Shaping a nanobody against a Bacillota recombinase

The target is a recombinase family protein from Bacillota, possibly a single domain of it: MKKKLKAWIFCRVAPHSPTSLLTFQKEQLEEIAEACNMEVVGTTQVISDGKWLNGFEIKSLLIQIRRKKFDILLINSPYRISIYPDVYEEFETICRLYNVKVLTYMDYISK

The starting nanobody is: QVQLVESGGGSVQPGGSLRLSCVVSGYGVTIILAGWFRQVPGKGLEWVSGIDAEDGDTYYADSVKGRFTISQDNAKNTVYLQMNSLKPEDTAMYYCAAFAFDYRTKIEQRYWGKGTQVTVSS

Backbone model:
Amino acid sequence: MKKKLKAWIFCRVAPHSPTSLLTFQKEQLEEIAEACNMEVVGTTQVISDGKWLNGFEIKSLLIQIRRKKFDILLINSPYRISIYPDVYEEFETICRLYNVKVLTYMDYISK
Amino acid sequence: QVQLVESGGGSVQPGGSLRLSCVVSGYGVTIILAGWFRQVPGKGLEWVSGIDAEDGDTYYADSVKGRFTISQDNAKNTVYLQMNSLKPEDTAMYYCAAFAFDYRTKIEQRYWGKGTQVTVSS
């Protein structure tokens, strides 16, 4: 019996977006987890404009990362973490420090 | 199912103090991060303060450091914001927010309170 990698799913949509878009992101990322034989141990769902690294929603995710509860963070794209590329790069650096790999839907479909 | 209810807002003179409370209710959830935001009419939401619910680490916006203190009482599922040395620019609608994890669904989401008004004027 192989030990499954643990995955956390993060979904974000902009304010005034249909809430079904959160469900759609979650379902897409669950399909990746299943295809890659990962155990989904949690999902974070957020409605936010994605403008900041030190925003309240990102601090909650960083708390979960620091607690090392999972191996893989599944996101649709870097834009879901932040609309600012430099903020995303700082976030990904933090993930690497805690041995959490970020895997995007785009990474998955380009294979 | 998860509800956040603020109280403690009101009117005070500059230099005064207020203590806001936020009671979190809901079955089967654990608070991960709680905090306070504020909104002045015509401006966007401004983050004020946060607390890591497990280890008690606190975070503050620069504009309130030294004047505001966030705390929690886990037995009462309550988060507090002690606001001292209040200034007219602290006038805003104050909102409690929390990220909570539901063990049954394994979903973490942010919940908002309805807000409580704080007015600082002569």

Residues are numbered sequentially along each chain, not by an antibody scheme. All structures and outcomes here are model predictions, and experiments might show something different.

The nanobody sits across a helix and a neighbouring strand of the target. Its CDR1 residues I32 and L33 lie on the helix, while D52 and E54 in CDR2 form salt bridges with the target's arginines, both reaching R67. CDR3 runs along the strand, making backbone hydrogen bonds to target T43 and Q45. Nanobody F37, A97, F99 and R110 gather around target F56. Each step mutates the nanobody and is compared with the working design, the best so far.

What happens with Y103H and E108V, both in CDR3?

Result: Predicted affinity increases, and both mutations are kept. Position 103 has no steady target contact before or after. V108 gives up the glutamate's hydrogen bonds to target T44, S60 and Q64, but keeps the backbone pairing and nestles against W8 and T44. Nanobody I32 also gains contact with target S60 and Q64. This spot plausibly prefers a small nonpolar group to a charge.

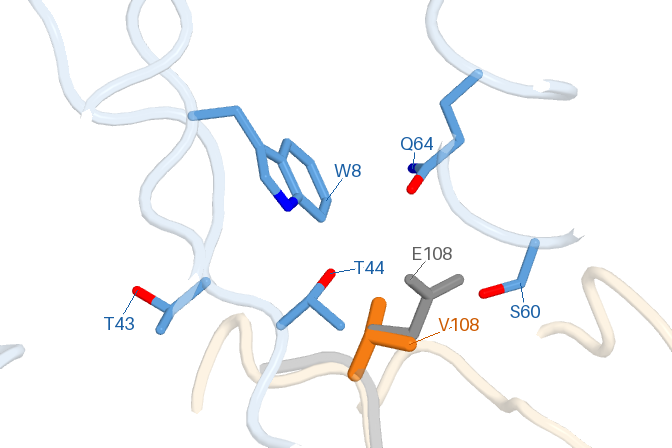
E108V near target W8, T43, T44, S60 and Q64, with the old side chain gray, the new one orange and target residues blue. Dashes in these pictures mark polar contacts in a single prediction; a bond that most other predictions lack is treated as absent in the text.

How do F99Y and F101G in CDR3 fare?

Result: The variant falls far behind in the prediction. Y99 meets the same target residues as the phenylalanine, but G101 no longer covers target W8. Uncovering that tryptophan is a likely cost, though the added hydroxyl could also matter.

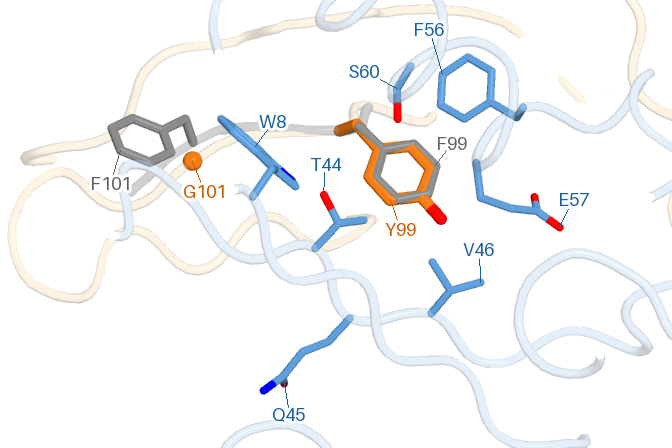
F99Y and F101G with target W8, V46, F56, E57 and S60.

What about L33S and G35I in CDR1, D55S in CDR2 and V108I in CDR3?

Result: This variant is far less likely to bind, by the model, and has no reliable placement. Serine removes the leucine's cover of the target helix at 33 and the charge that pairs with target R67 at 55. The isoleucines add bulk near target F56 and W8. Any of these could be responsible.

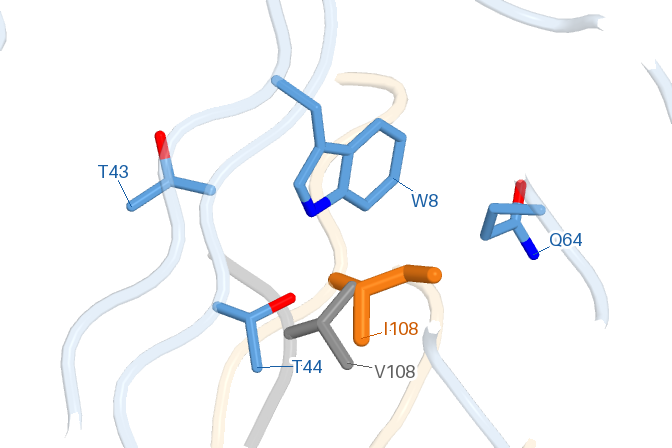
V108I beside target W8, T43, T44 and Q64.

What follows from A34Q in CDR1 and Q109A in CDR3?

Result: The pair ranks worse. Old and new side chains alike only graze the target, position 34 at F56 and position 109 at Q45. The contacts do not explain the decline.

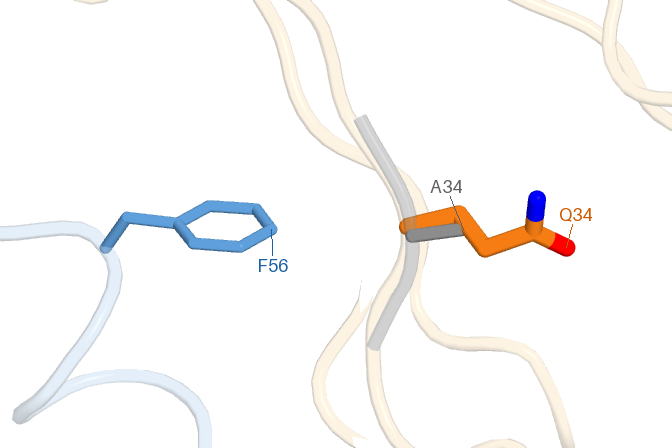
A34Q near target F56.

How does the model respond to L33F in CDR1 and G50L in CDR2?

Result: Predicted affinity decreases sharply, and the pose becomes uncertain. L33 fits among target F56, K59, S60 and I63, where a rigid ring may be too large. G50 has no steady target contact, but leucine there might crowd the nanobody itself.

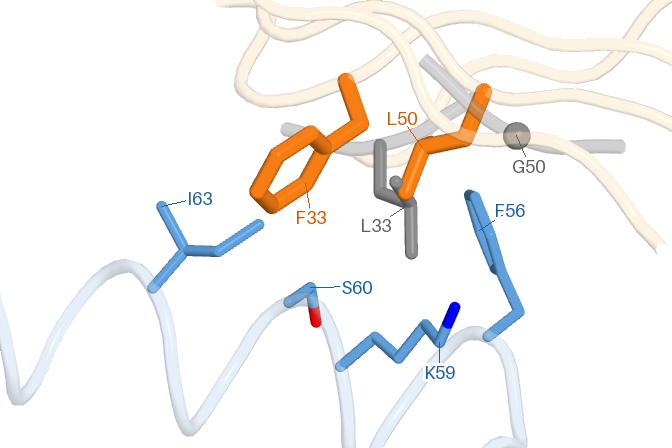
L33F and G50L with target F56, K59, S60 and I63.

What do L33E in CDR1 and F99M in CDR3 do?

Result: They come out ahead in the prediction and join the working design. E33 still lies against target F56, K59 and I63, and adds a hydrogen bond to the S60 backbone. M99 keeps target F56, E57 and S60 while letting go of V46. A flexible methionine may settle here more easily than a ring, but the credit is shared.

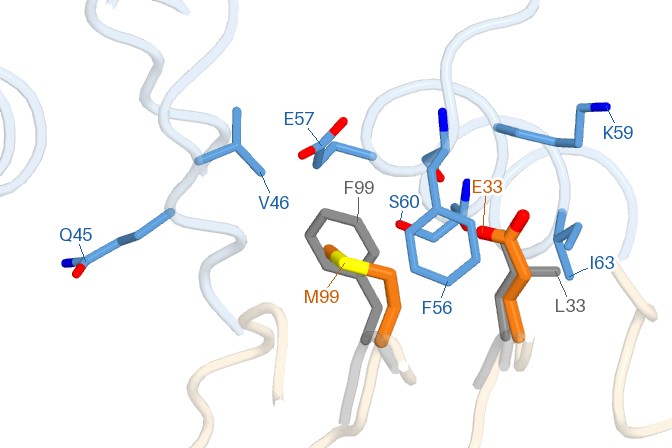
F99M and L33E with target V46, F56, E57, K59, S60 and I63.

What is the effect of K106F and I107R in CDR3?

Result: They are predicted to diminish binding greatly, leaving no dependable pose. In the working design, K106 pairs its backbone with target T43 and I107 rests on Q45. Swapping the charged and nonpolar positions may unsettle this strand pairing.

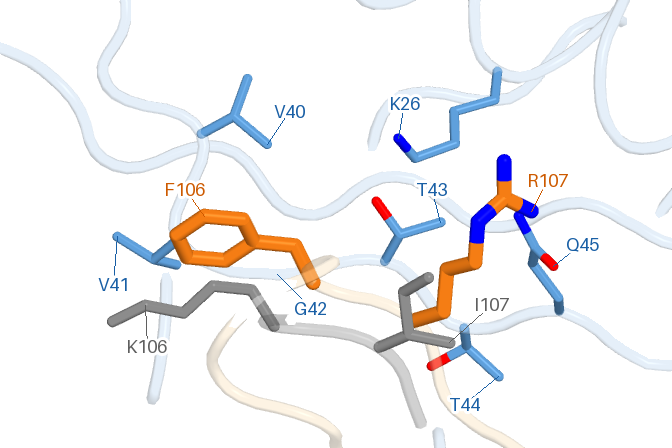
I107R and K106F laid onto the earlier design's pose, beside target K26, V40, V41, T43 and Q45.

What happens with I31V and E33L in CDR1, plus K106R and R110I in CDR3?

Result: The set is predicted to boost binding, and all of it is carried forward. Position 31 has no steady target contact either way. The restored L33 covers target F56, K59, S60 and I63. R106 keeps the backbone pairing and adds a hydrogen bond to the target's V40 backbone. I110 stays on target F56 but gives up the salt bridge to E57. No mutation is isolated, yet both that bridge and the glutamate at 33 appear dispensable.

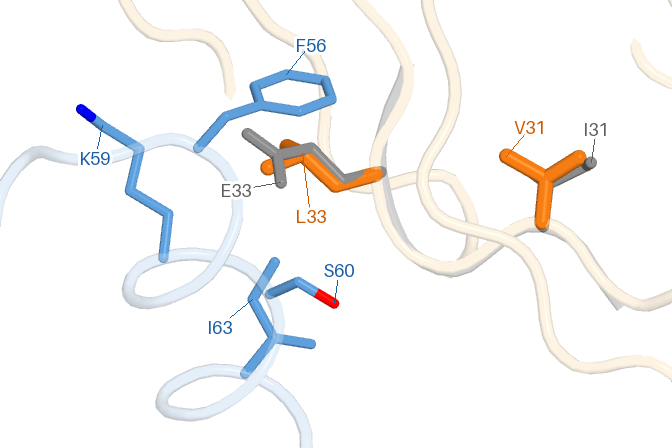
E33L and I31V with target F56, K59, S60 and I63.

How do E54N in CDR2 and R106Q in CDR3 compare?

Result: They rank far worse, and the model cannot place the nanobody with confidence. Asparagine cannot form the salt bridge that E54 makes with target R67, and the shorter glutamine may not reach the V40 backbone. Opposite ends of the interface may loosen together.

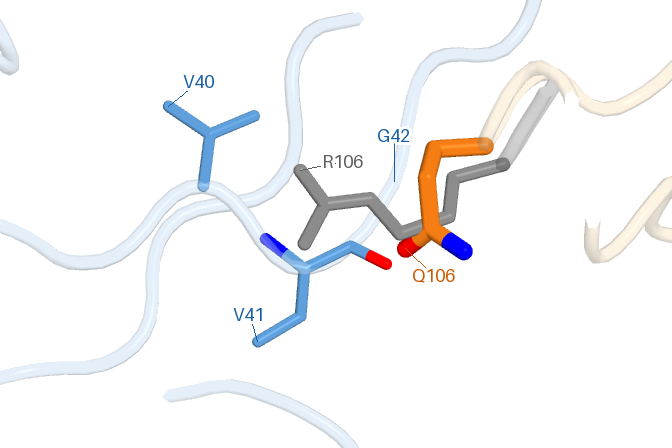
R106Q laid onto the earlier design's pose, near target V40, V41 and G42.

What about E54D in CDR2 with M99F in CDR3?

Result: Predicted affinity decreases steeply. D54 keeps the salt bridge to target R67, and F99 regains V46, while nanobody A97 loses its hold on target F56. These modest shifts hardly explain so large a drop. The result fits a preference for methionine at 99, though the shorter acid could be the cause.

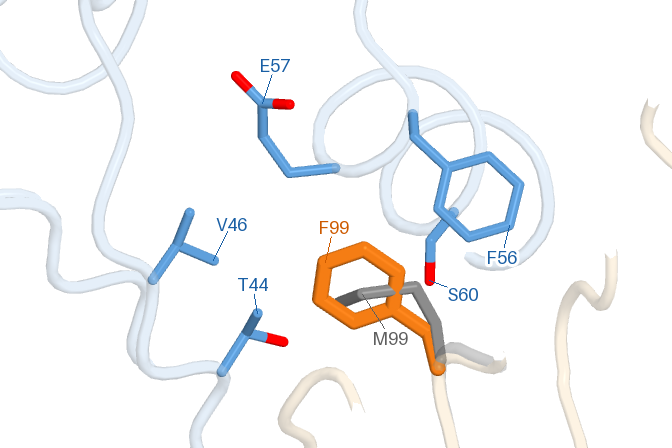
M99F among target T44, V46, F56, E57 and S60.

Where do I32T and G35Y in CDR1 lead?

Result: The variant comes out far behind in the prediction, with no settled pose. Threonine is smaller and more polar than the isoleucine that covers target S60, I63 and Q64. G35 only skims target F56, and there may be no room there for a ring.

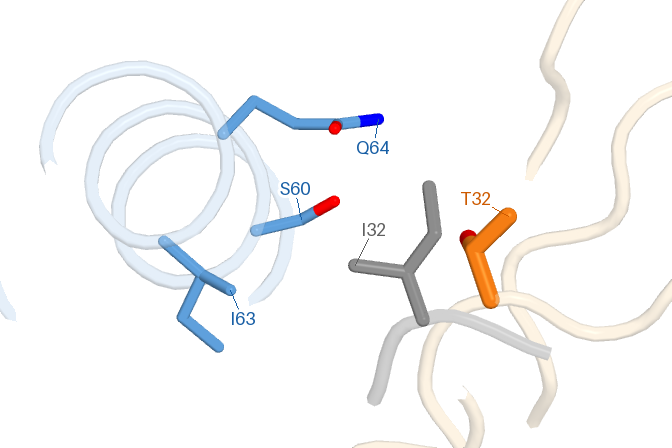
I32T beside target S60, I63 and Q64.

What comes of A34T and G35D in CDR1, D52S in CDR2 and A97N in CDR3?

Result: Binding is much less likely, by the model, and the placement is unreliable. D52S removes an acid that touches target I63 and pairs with R67. The other mutations bring polar groups toward target F56, whose ring can do little to satisfy them. Their effects cannot be separated.

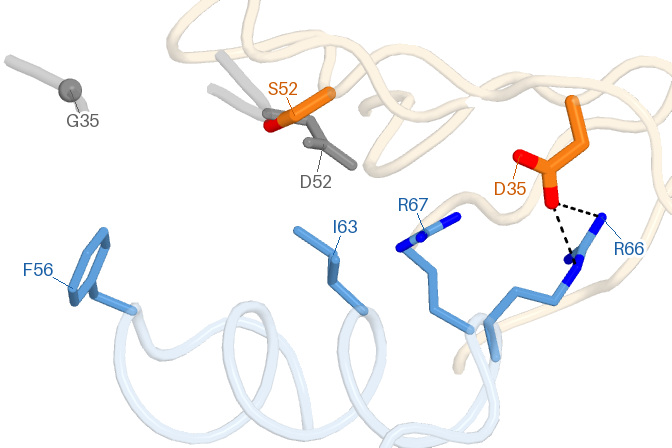
D52S and G35D with target F56, I63, R66 and R67.

How do A34P and G35N in CDR1 fare?

Result: They rank much worse. P34 loses even the alanine's faint contact with target F56, and N35 only brushes it. Nanobody A97 also slips off target F56, and M99 off E57. Adding proline and removing glycine both restrict the backbone, which may displace these neighbours.

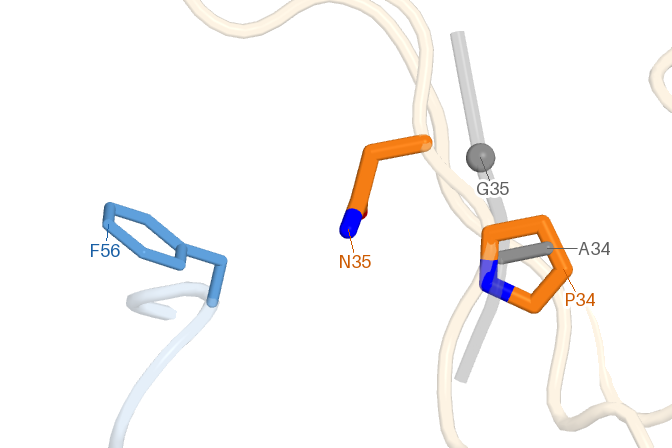
A34P and G35N near target F56.

What happens with I32V in CDR1 and A97G in CDR3?

Result: Predicted affinity decreases. Each side chain loses a carbon: V32 no longer reaches target Q64, and G97 scarcely meets F56. Nanobody M99 picks up target V46, but this apparently does not make up for the looser fit.

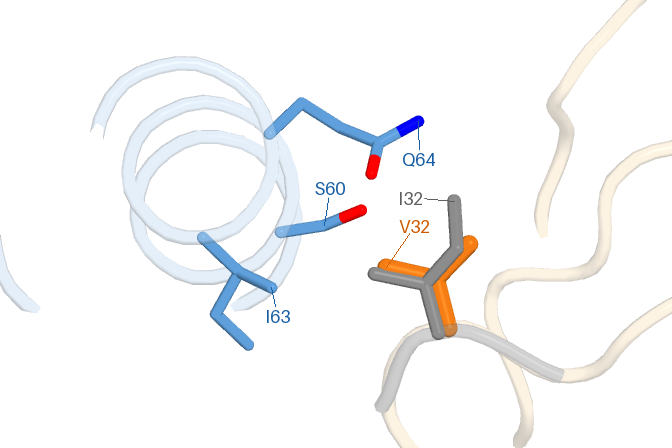
I32V beside target S60, I63 and Q64.

What do G35F in CDR1 and D55N in CDR2 do?

Result: The pair is predicted to diminish binding severely, and no trustworthy pose emerges. N55 lacks the charge for a salt bridge with target R67, and F35 puts a ring close to target F56. Every replacement of G35 so far accompanies a large drop, which suggests a tight space, although none comes alone.

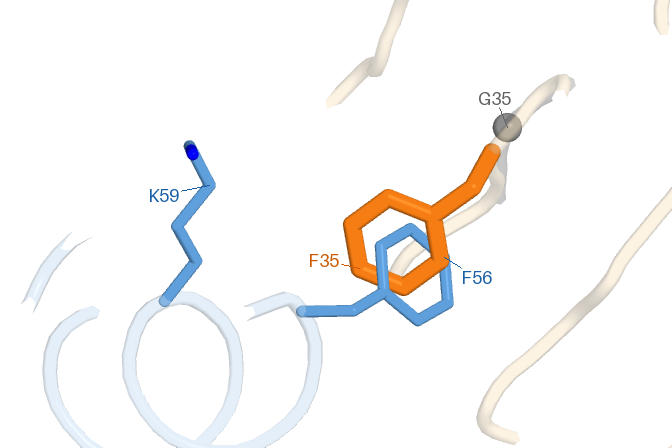
G35F laid onto the earlier design's pose, near target F56 and K59.

What is the effect of I32A in CDR1 and V108T in CDR3?

Result: The design lands far behind in the prediction. A32 loses target I63 and Q64 and only grazes S60, and nanobody L33 also comes off I63. T108 keeps the backbone hydrogen bonds but loses the valine's fit against target W8 and T44. Strand pairing seems insufficient without the nonpolar contacts around it.

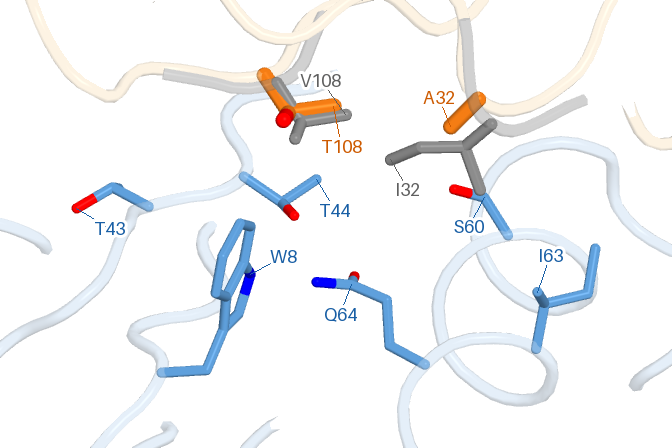
V108T and I32A with target W8, T43, T44, S60, I63 and Q64.

How do Y59P in CDR2 and A98D in CDR3 compare?

Result: They rank far worse. The nanobody's Y59 lies against the target's K59, which the proline hardly reaches, and nanobody W47 loses that lysine too. D98, like the alanine, only skims target F56. Lost aromatic cover, a strained backbone or an awkwardly placed charge could each contribute.

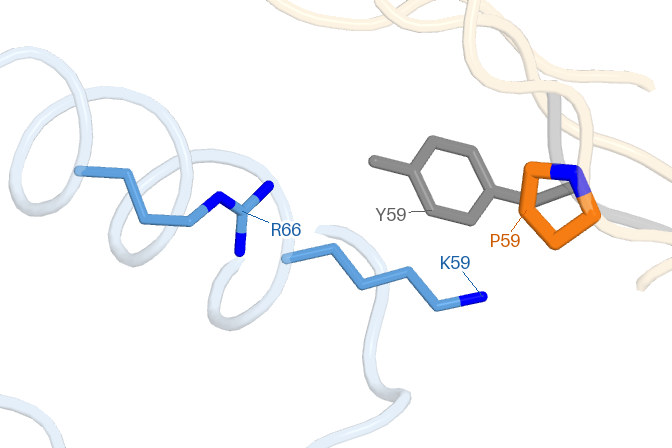
Nanobody Y59P near target K59 and R66.

The best design overall is the working design from step 8, which ranks far better than the start and has a confidently predicted interface. It carries I31V, F99M, Y103H, K106R, E108V and R110I, with leucine back at 33.

Its sequence is: QVQLVESGGGSVQPGGSLRLSCVVSGYGVTVILAGWFRQVPGKGLEWVSGIDAEDGDTYYADSVKGRFTISQDNAKNTVYLQMNSLKPEDTAMYYCAAMAFDHRTRIVQIYWGKGTQVTVSS

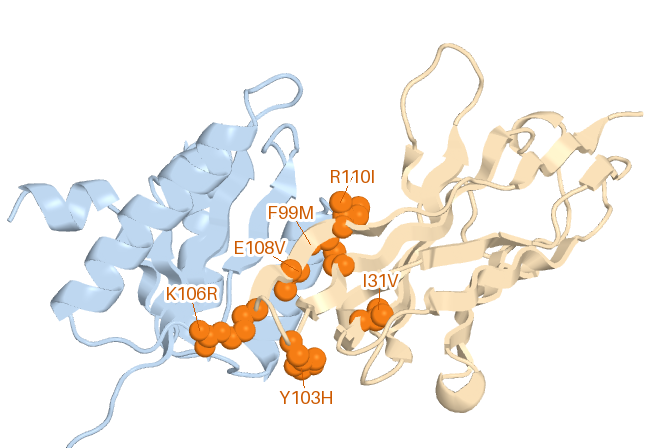
The whole final complex, with the target pale blue, the nanobody pale orange and side chains that differ from the start as orange spheres.

What does this target want from a binder? Since mutations always come in groups, the preferences are inferences. On the target helix, the predictions favor isoleucine at nanobody position 32 and leucine at 33, where glutamate is also tolerated. Around target F56, they favor the nonpolar side chains of nanobody F37, A97, M99 and I110, with small A34 and G35 nearby. Target K59 suits the rings of nanobody W47 and Y59, and target R67 suits the acids D52, E54 and D55.

Along the target strand, the predictions favor backbone pairing through nanobody R106 and V108, with I107 on target Q45 and both F101 and V108 against target W8. They weigh against enlarging G35, shrinking I32, A97 or F101, neutralizing the CDR2 acids, bringing polar groups toward target F56, and putting a polar side chain at 108.